User: The target is a class I SAM-dependent methyltransferase from Shewanella, and the binder is a nanobody. Here are their starting sequences, each numbered from its first residue.

Target: MTLPHSALLSRFETVLSNDSESCVLDLACGTGRNGRWFLQRGHRVSFLDIHTASLEAEFATNPNATIIRQDLESGEVNCLGSFDLVLVFNYLHRPLWPLIKQTVKPGGILVYQTFTWQQAKLGRPSNPAFLLEENELTTVFAGWHQLYYGEEVPEPITGNGAFKAGIICRKPME
Starting binder: DVQLVESGGGLVQPGGSLRLSCAASESISSIGLLAWYRQGPGEQRELVAVILRSGYTEYADSVKGRFTISRDNAKNMVYLLMSNLRPEDTAVYYCNRSPNAPWGQGTQVTVSS

This is the structural model for those sequences.
């Protein structure tokens, strides 16, 4: 059983997947659940993670998939390439903000969603280094064209889900 | 509904220093992120510096090494210490907790000989 893609992708499909020639980076992608959604729609997808065994098991024979093993936190990463669409889900390493911005082509789109400070009360993740502060995404990407900003909370009755903030934004043309 | 009021701007010579202040109407200790922005003549407002509740800071490339953002939760103040000022730093400076929150009047910094 594979993990489902983020609902944010299907919700904004017409903006995110309107041109199958767009090249996608699934950054710190884990099992690649979100990049898989784009592969299924004909995109070329680069899957980048420090742990690549599951990616290789699923995607190694797919001609549209590129698998990149990279430690994003080593301090040695200067360039990740340039992409029309960059996905960052459930990952926060604040020193990478400049590199993430650089990796999106002018006019390209960033989709970023991860845990907020409120999630600490649920115990996972609880380290503030992995939790967005209020308004952090909108502040970091100030000046980009915001297509979406939203916050999710766990379902009150079931407790399903998590406290997250998400943004979809377009990098200005230079 | 926190109000943020900027002050400390003025006319300064190139190479000079200036400290901007941002006074909050309520406690800032629970505010996760505070930032300084600036808008030069005919330009879009741009992010200058960010400070998180944790003390983590980030700066625009154009001001790295010259500007220092800080926060004093006890005084409900955010500061921007500007050193080695250049004519291109001339702008109205704003402090805010979000680019989508209401903007204050700002404080004018003019760097000119």
């Amino acid at each position: 059983m594979t993990l489902p893609h983020s609902a944010l992708l299907s919700r904004f499909e017409t903006v995110l997947s309107n041109d199958s020639e767009s090249c996608v980076l699934d950054l710190a992608c884990g099992t690649g659940r979100n990049g898989r959604w784009f592969l299924q729609r004909g995109h070329r997808v680069s899957f980048l993670d420090i742990h690549t065994a599951s990616l290789e098991a699923e995607f190694a024979t797919n001609p549209n998939a590129t698998i990149i093993r990279q430690d994003l936190e080593s301090g040695e990463v200067n360039c990740l390439g340039s992409f029309d669409l960059v996905l960052v889900f459930n990952y926060l390493h604040r020193p990478l903000w400049p590199l993430i911005k650089q990796t999106v082509k002018p006019g390209g789109i960033l989709v970023y969603q991860t845990f907020t400070w409120q999630q600490a009360k649920l115990g996972r993740p609880s380290n503030p280094a992995f939790l967005l502060e209020e308004n952090e995404l909108t502040t970091v990407f100030a000046g980009w064209h915001q297509l979406y900003y939203g916050e999710e909370v766990p379902e009150p009755i079931t407790g399903n889900g998590a406290f997250k903030a998400g943004i979809i934004c377009r990098k200005p043309m230079e | 509904d926190v109000q943020l009021v900027e002050s400390g701007g003025g006319l300064v010579q190139p190479g000079g220093s200036l400290r901007l202040s941002c006074a909050a109407s309520e406690s800032i200790s629970s505010i996760g992120l505070l930032a300084w922005y600036r808008q030069g003549p005919g330009e879009q407002r741009e992010l200058v510096a960010v400070i998180l509740r944790s003390g983590y800071t980030e700066y625009a490339d154009s001001v790295k090494g010259r500007f220092t953002i800080s926060r004093d939760n006890a005084k409900n103040m955010v500061y921007l210490l500007m050193s080695n000022l250049r004519p291109e730093d001339t702008a109205v400076y704003y402090c805010n907790r979000s680019p989508n929150a209401p903007w204050g009047q700002g404080t004018q910094v003019t760097v000119s000989s």

Every structure and binding effect discussed here comes from computation; none was measured in a lab. Is I31L an upgrade?

Model: No, a predicted downgrade, so the starting design stays the running best. Residue 31 is in the binder's CDR1 and has no steady target contact as I or as L. The changes show up elsewhere. The binder's R53 and R97 lose their salt bridges to the target's E133 and E134, while the backbones of the binder's L33 and R53 gain hydrogen bonds to E133. With shifts in both directions and nothing at residue 31 itself, the contacts don't settle why the swap hurts.

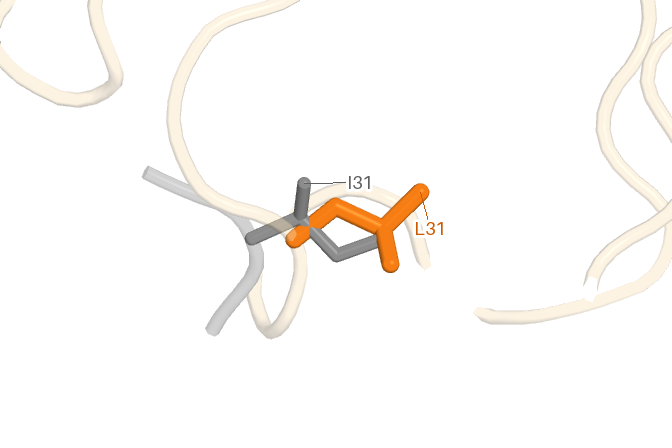
I31L in the binder's CDR1, with the old side chain in gray and the new one in orange; target residues are blue in these close-ups, but none lies near enough to be drawn here. Each close-up shows one of several predicted models, with close polar atoms joined by dashes; a bond that most other predictions lack is treated as absent in the text.

User: Would you expect L52W/S98T to help this binder engage the target?

Model: No, the pair should hinder engagement badly, and the running best is unchanged. In CDR2, the binder's L52 lies against the target's R94 and E133; in CDR3, its S98 sits against N135. With both replacements the model gives no trustworthy pose, so there are no new contacts to compare. The much bulkier W may be too large for the space L52 fills, but the two changes came together and can't be separated.

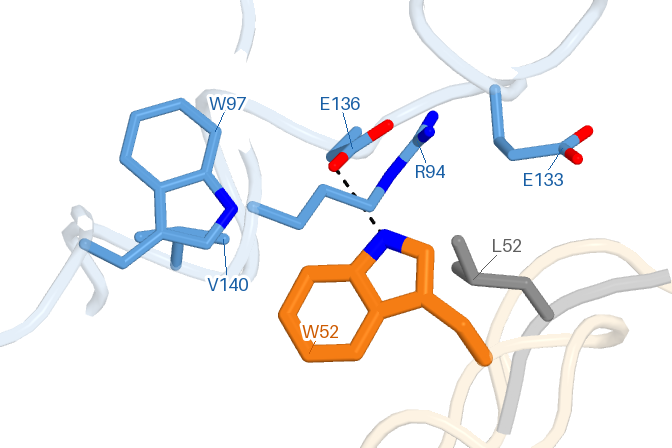
L52W in the binder's CDR2, near the target's R94, W97, E133, E136 and V140.

User: What's S54L/E58I likely to do to binding?

Model: Likely enhance it, so this pair becomes the running best. Both positions are in the binder's CDR2. S54 has no steady contact, whereas L54 rests against the target's P128. E58 only grazes P98, and I58 makes similarly light contact with W97 and V140. A plausible reason is that a greasy side chain suits P128 better than a small polar one, though this round can't say how much each replacement contributes.

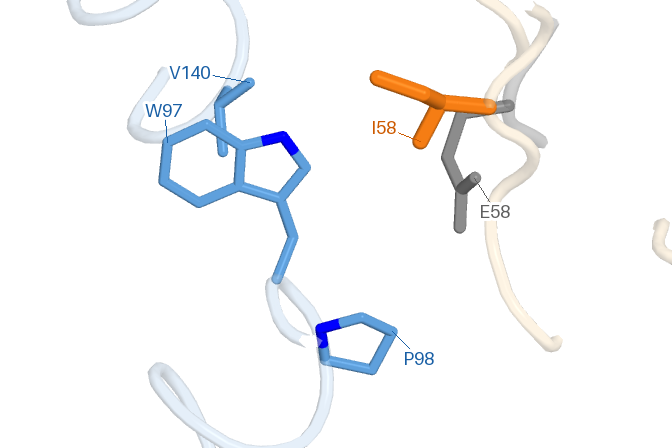
E58I in the binder's CDR2, near the target's W97, P98 and V140.

User: After S29L/T57I, how well does this binder bind?

Model: Probably better than before, and the pair is carried forward. Neither residue, 29 in CDR1 or 57 in CDR2, has a steady target contact before or after. The differences are at neighbors: the binder's L33 now packs against the target's N135, and its V50 against T139. R53 gives up its salt bridge and side-chain packing with E133 but gains a hydrogen bond to it through its backbone. The benefit may therefore be indirect, but the contacts don't show how, or which replacement matters.

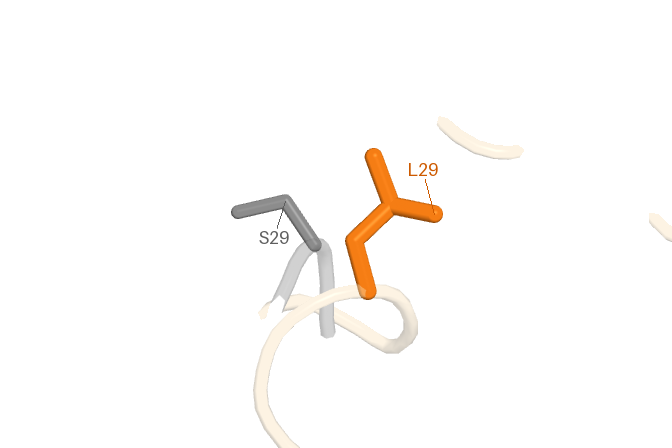
S29L in the binder's CDR1, with no target residue near enough to be drawn.

User: Please excuse the basic question, but what does A35V/L54I do to affinity for the target?

Model: It reduces it, according to the predictions, so the running best stays put. The binder's A35, in CDR1, only brushes the target's T139, and V35 does the same. At 54, in CDR2, I keeps the backbone hydrogen bond to E133 but loses L's packing on P128. Other binder residues lose contacts too: L33 and R97 each give up one with N135, and P99 one with T138. The lost P128 contact may be part of the cost, but the round doesn't separate the two replacements.

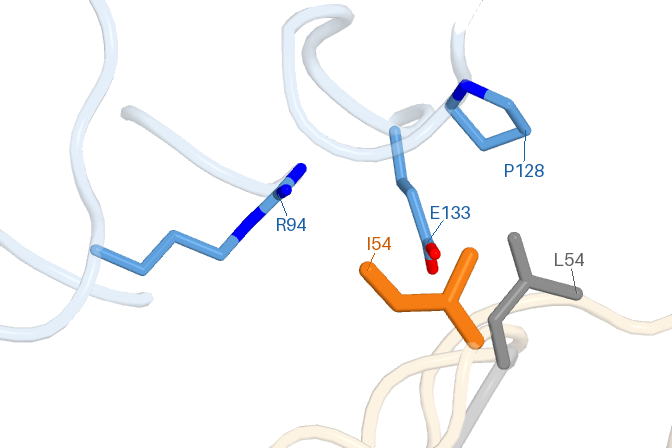
L54I in the binder's CDR2, near the target's R94, P128 and E133.

User: Identify the impact of R53L/Y56R on the binding strength of this binder.

Model: Predicted binding strength decreases sharply, and the running best remains. Both residues are in CDR2. In the running best, the backbone of the binder's R53 hydrogen-bonds to the target's E133, and Y56 packs against R94. The double variant has no reliable modelled pose, so its contacts can't be read. One likely problem is that R56 would bring a positive charge up to the target's own positive R94, though R53L could share the blame.

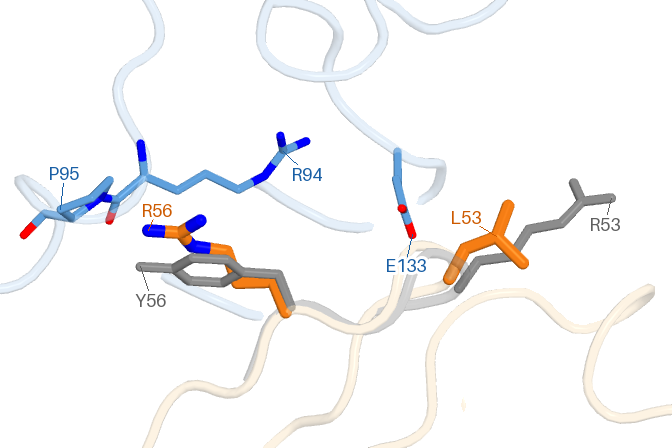
R53L and Y56R laid onto the earlier design's pose, near the target's R94, P95 and E133.

User: Is L54Y an upgrade?

Model: Yes, a predicted upgrade, and Y54 joins the running best. L54, in the binder's CDR2, packs on the target's P128 and hydrogen-bonds to E133 through its backbone. Y54 keeps both contacts, and its side chain adds packing on R94 and A129 plus a hydrogen bond to R94. This replacement was made alone, so the gain belongs to it. The likely reason is that Y offers both a broad aromatic face and a polar hydroxyl, where L is only greasy.

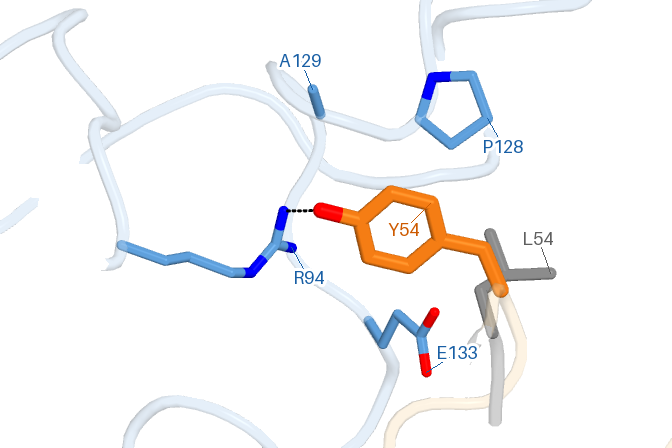
L54Y in the binder's CDR2, near the target's R94, P128, A129 and E133.

User: Would you expect I58D to help this binder engage the target?

Model: No, it should hinder engagement, so I58 stays in the running best. By this stage the binder's I58, in CDR2, packs on the target's W97. D58 scarcely reaches that residue, and the binder's V50 also loses its packing on T139. The probable reason is that a short, charged side chain is a poor partner for the large aromatic surface of W97.

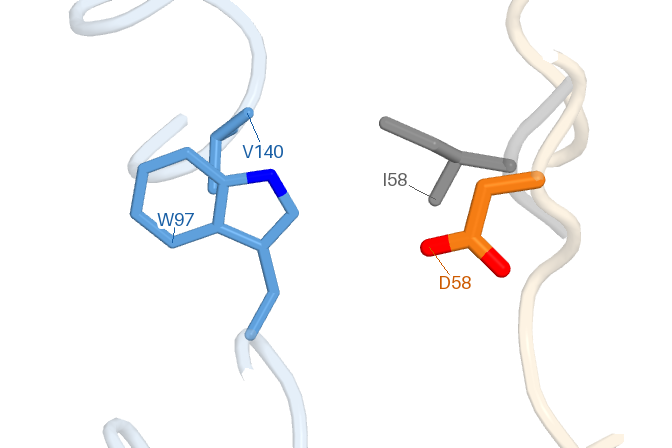
I58D in the binder's CDR2, near the target's W97 and V140.

User: What's Y56D/P99Y likely to do to binding?

Model: Likely diminish it, and by a lot; the running best holds. In CDR2, the binder's Y56 packs on the target's R94 and P95. D56 forms a salt bridge with R94 but loses P95. In CDR3, P99 touches T138, T139 and A142, while Y99 keeps only A142. The binder's Y54 also loses its contacts with R94 and A129, while L47 gains packing on V140. It seems the new salt bridge doesn't make up for the lost contacts, though the blame can't be divided between the two replacements.

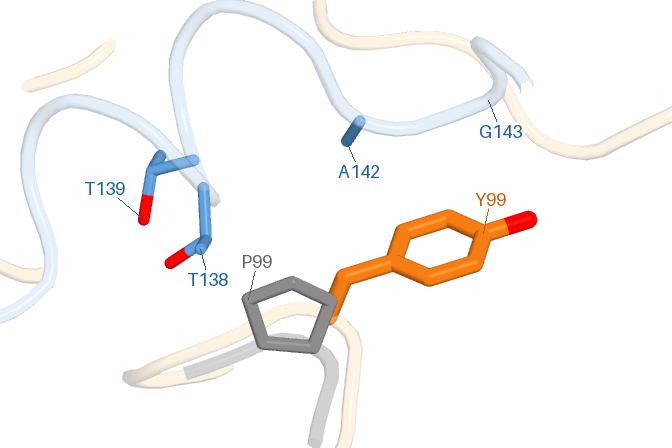
P99Y in the binder's CDR3, near the target's T138, T139, A142 and G143.

User: After A35N/V50S, how well does this binder bind?

Model: Probably far less well than before, so neither replacement is kept. The binder's A35, in CDR1, lightly touches the target's T139, and V50, in CDR2, packs firmly on the same residue. No dependable pose is predicted for the pair. S50 is smaller and more polar than V, so it probably offers T139 less to pack against, but N35 may be just as much to blame.

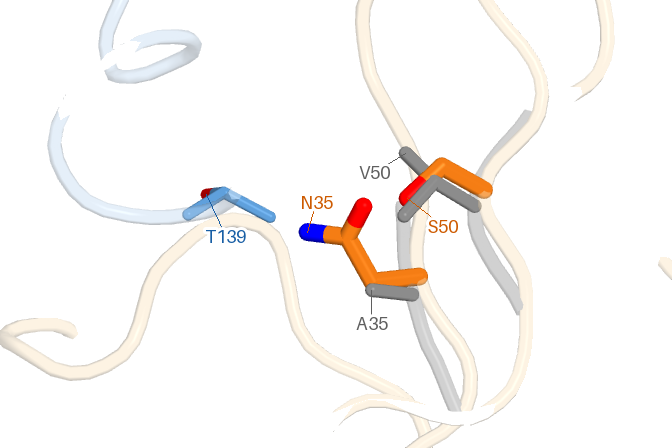
A35N and V50S in the binder, near the target's T139.

User: Please excuse the basic question, but what does R53S/R97L do to affinity for the target?

Model: It is predicted to reduce it greatly, and the running best is unchanged. The binder's R53, in CDR2, and R97, in CDR3, hydrogen-bond through their backbones to the target's E133 and N135. The double variant yields no pose worth trusting. Both replacements remove a positive charge near the acidic pair E133 and E134, which is a plausible reason for the drop, but their separate effects are unknown.

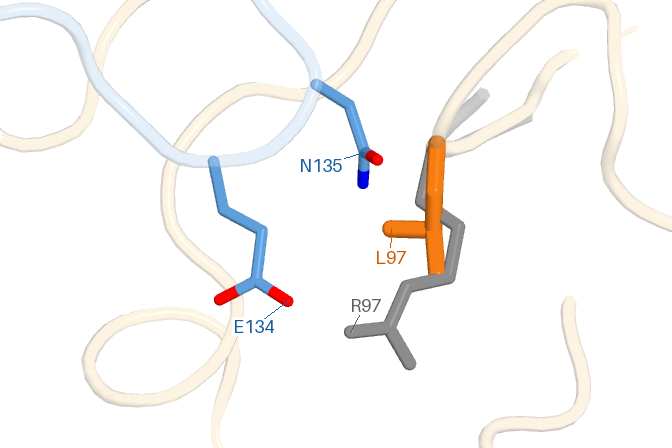
R97L in the binder's CDR3, near the target's E134 and N135.

User: Identify the impact of S98E on the binding strength of this binder.

Model: Predicted binding strength decreases, so S98 stays. This CDR3 residue of the binder packs on the target's N135 both as S and as E. What disappears is the neighboring hydrogen bond from R97's backbone to N135. A larger, negatively charged side chain may sit less comfortably in an area where the target already carries E133 and E134.

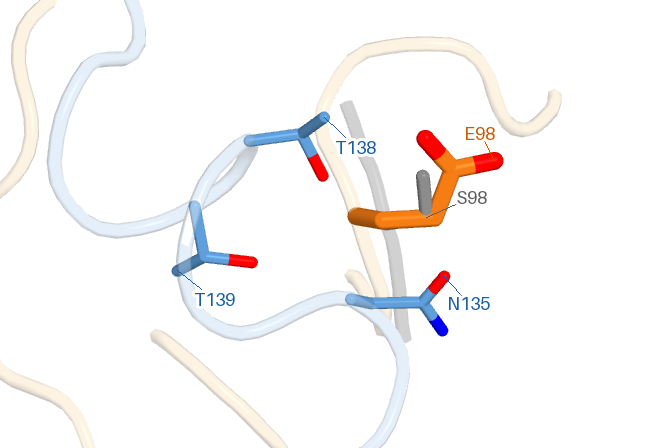
S98E in the binder's CDR3, near the target's N135, T138 and T139.

User: Is L33G/R97T an upgrade?

Model: No, a severe downgrade by prediction, and the running best stands. In CDR1, the binder's L33 packs on the target's N135, E136 and T139, whereas G33 just skims E133. In CDR3, R97 loses its backbone hydrogen bond to N135, and T97 makes only slight contact with N135 and T139. G has no side chain to fill the space L33 occupied, which probably matters, but R97T changed at the same time.

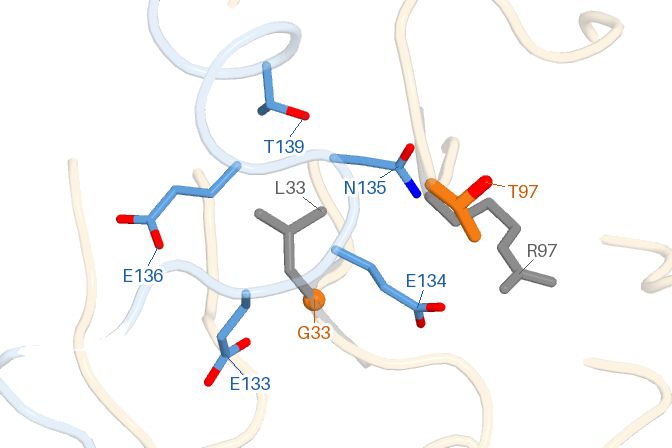
L33G and R97T in the binder, near the target's E133, E134, N135, E136 and T139.

User: Would you expect L52N/I58L to help this binder engage the target?

Model: No, it should hinder engagement strongly, so the running best is kept. Both residues are in CDR2. The binder's L52 packs on the target's R94, E133 and E136, while N52 makes only faint contact with the first two. L58 swaps I58's packing on W97 for P98 and V140. Y54 loses its side-chain contacts with R94. There are gains as well: L33 packs on E133, R53 regains a salt bridge with it, and Y56's side chain hydrogen-bonds to R94's backbone. These apparently don't compensate, perhaps because the shorter, polar N fills less space than L.

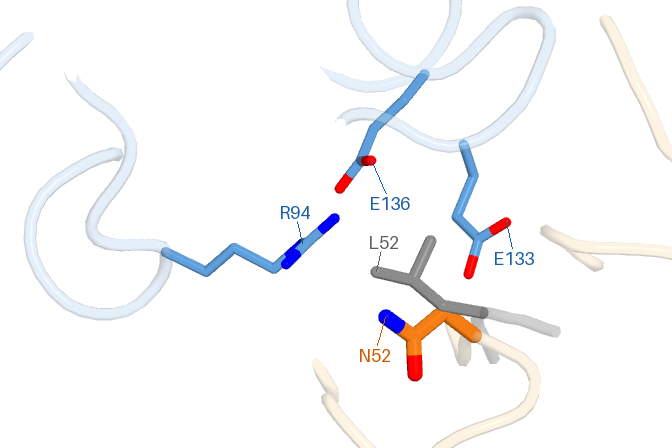
L52N in the binder's CDR2, near the target's R94, E133 and E136.

User: What's A35L likely to do to binding?

Model: Likely diminish it heavily, and A35 remains in the running best. This CDR1 residue of the binder only brushes the target's T139, before and after. The visible loss is next door, where L33 no longer packs on T139. As this is a lone replacement, the drop is its own; the added bulk may disturb L33's placement.

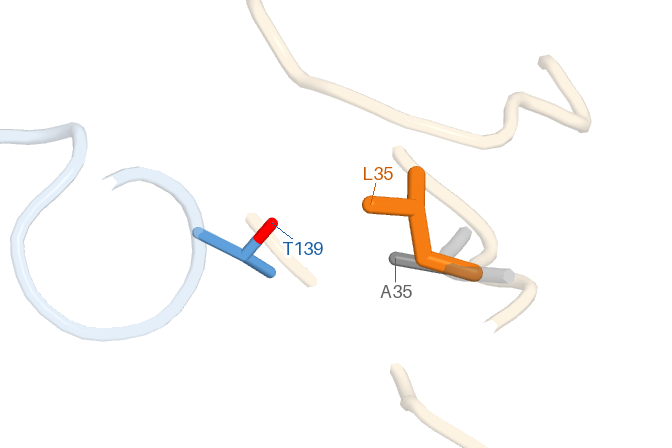
A35L in the binder's CDR1, near the target's T139.

User: After L33S/L52K, how well does this binder bind?

Model: Probably much less well than before, so both leucines stay. The binder's L33 packs on the target's N135, E136 and T139, and its L52 on R94, E133 and E136. The pair leaves no confidently modelled pose. Swapping two greasy side chains for a small polar one and a charged one probably sacrifices much of that packing, though the round can't weigh one against the other.

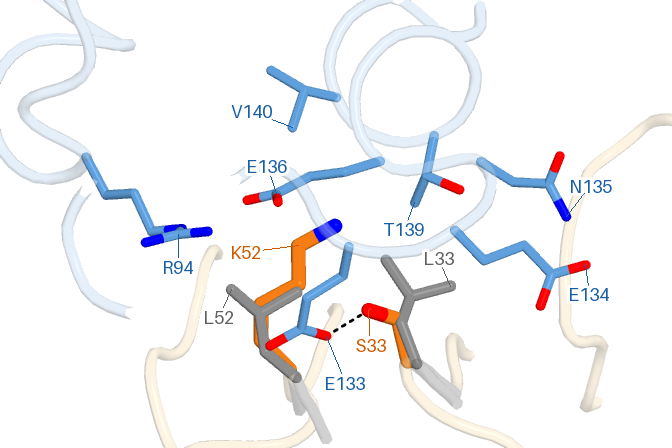
L33S and L52K in the binder, near the target's R94, E133, E134, N135, E136, T139 and V140.

User: Which design comes out on top?

Model: The one carrying S29L, S54Y, T57I and E58I, which is predicted to bind far better than the starting nanobody.

Best design: DVQLVESGGGLVQPGGSLRLSCAASESILSIGLLAWYRQGPGEQRELVAVILRYGYIIYADSVKGRFTISRDNAKNMVYLLMSNLRPEDTAVYYCNRSPNAPWGQGTQVTVSS

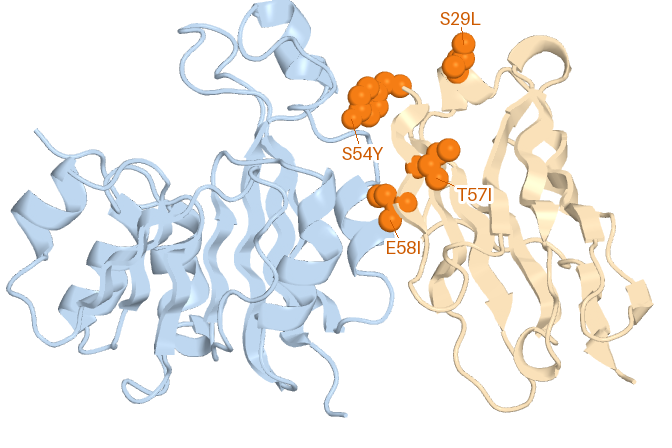
The whole modelled complex, with the target in pale blue, the binder in pale orange and the side chains that differ from the start as orange spheres.

User: So what does this target want from a binder?

Model: The predictions favor a largely greasy center with aromatic and positively charged residues around it. In the binder, L33, L47, V50 and P99 gather around the target's T138 and T139, while L52 covers R94, E133 and E136. Keep 33 and 52 greasy and mid-sized: G or S at 33, and W, N or K at 52, all appear in pairs that fare far worse. V50 and P99 also look worth keeping, though each was changed only alongside another residue. Position 35 should stay small, since L alone is very costly and V and N appear in losing pairs.

The clearest lesson is at 54, where Y beats L by reaching R94, P128 and A129 together. Y also suits 56, against R94 and P95; R and D there both belong to much weaker pairs. At 58, I suits W97, and D alone is worse.

Near E133 and E134, keep R53 and R97, although the evidence against replacing them comes only from pairs. Keep S98 as well, because a negative charge there is predicted to hurt. Residues 29, 31 and 57 touch nothing steadily yet may still matter: I31L alone is harmful, while S29L and T57I help as a pair, for reasons the contacts don't reveal.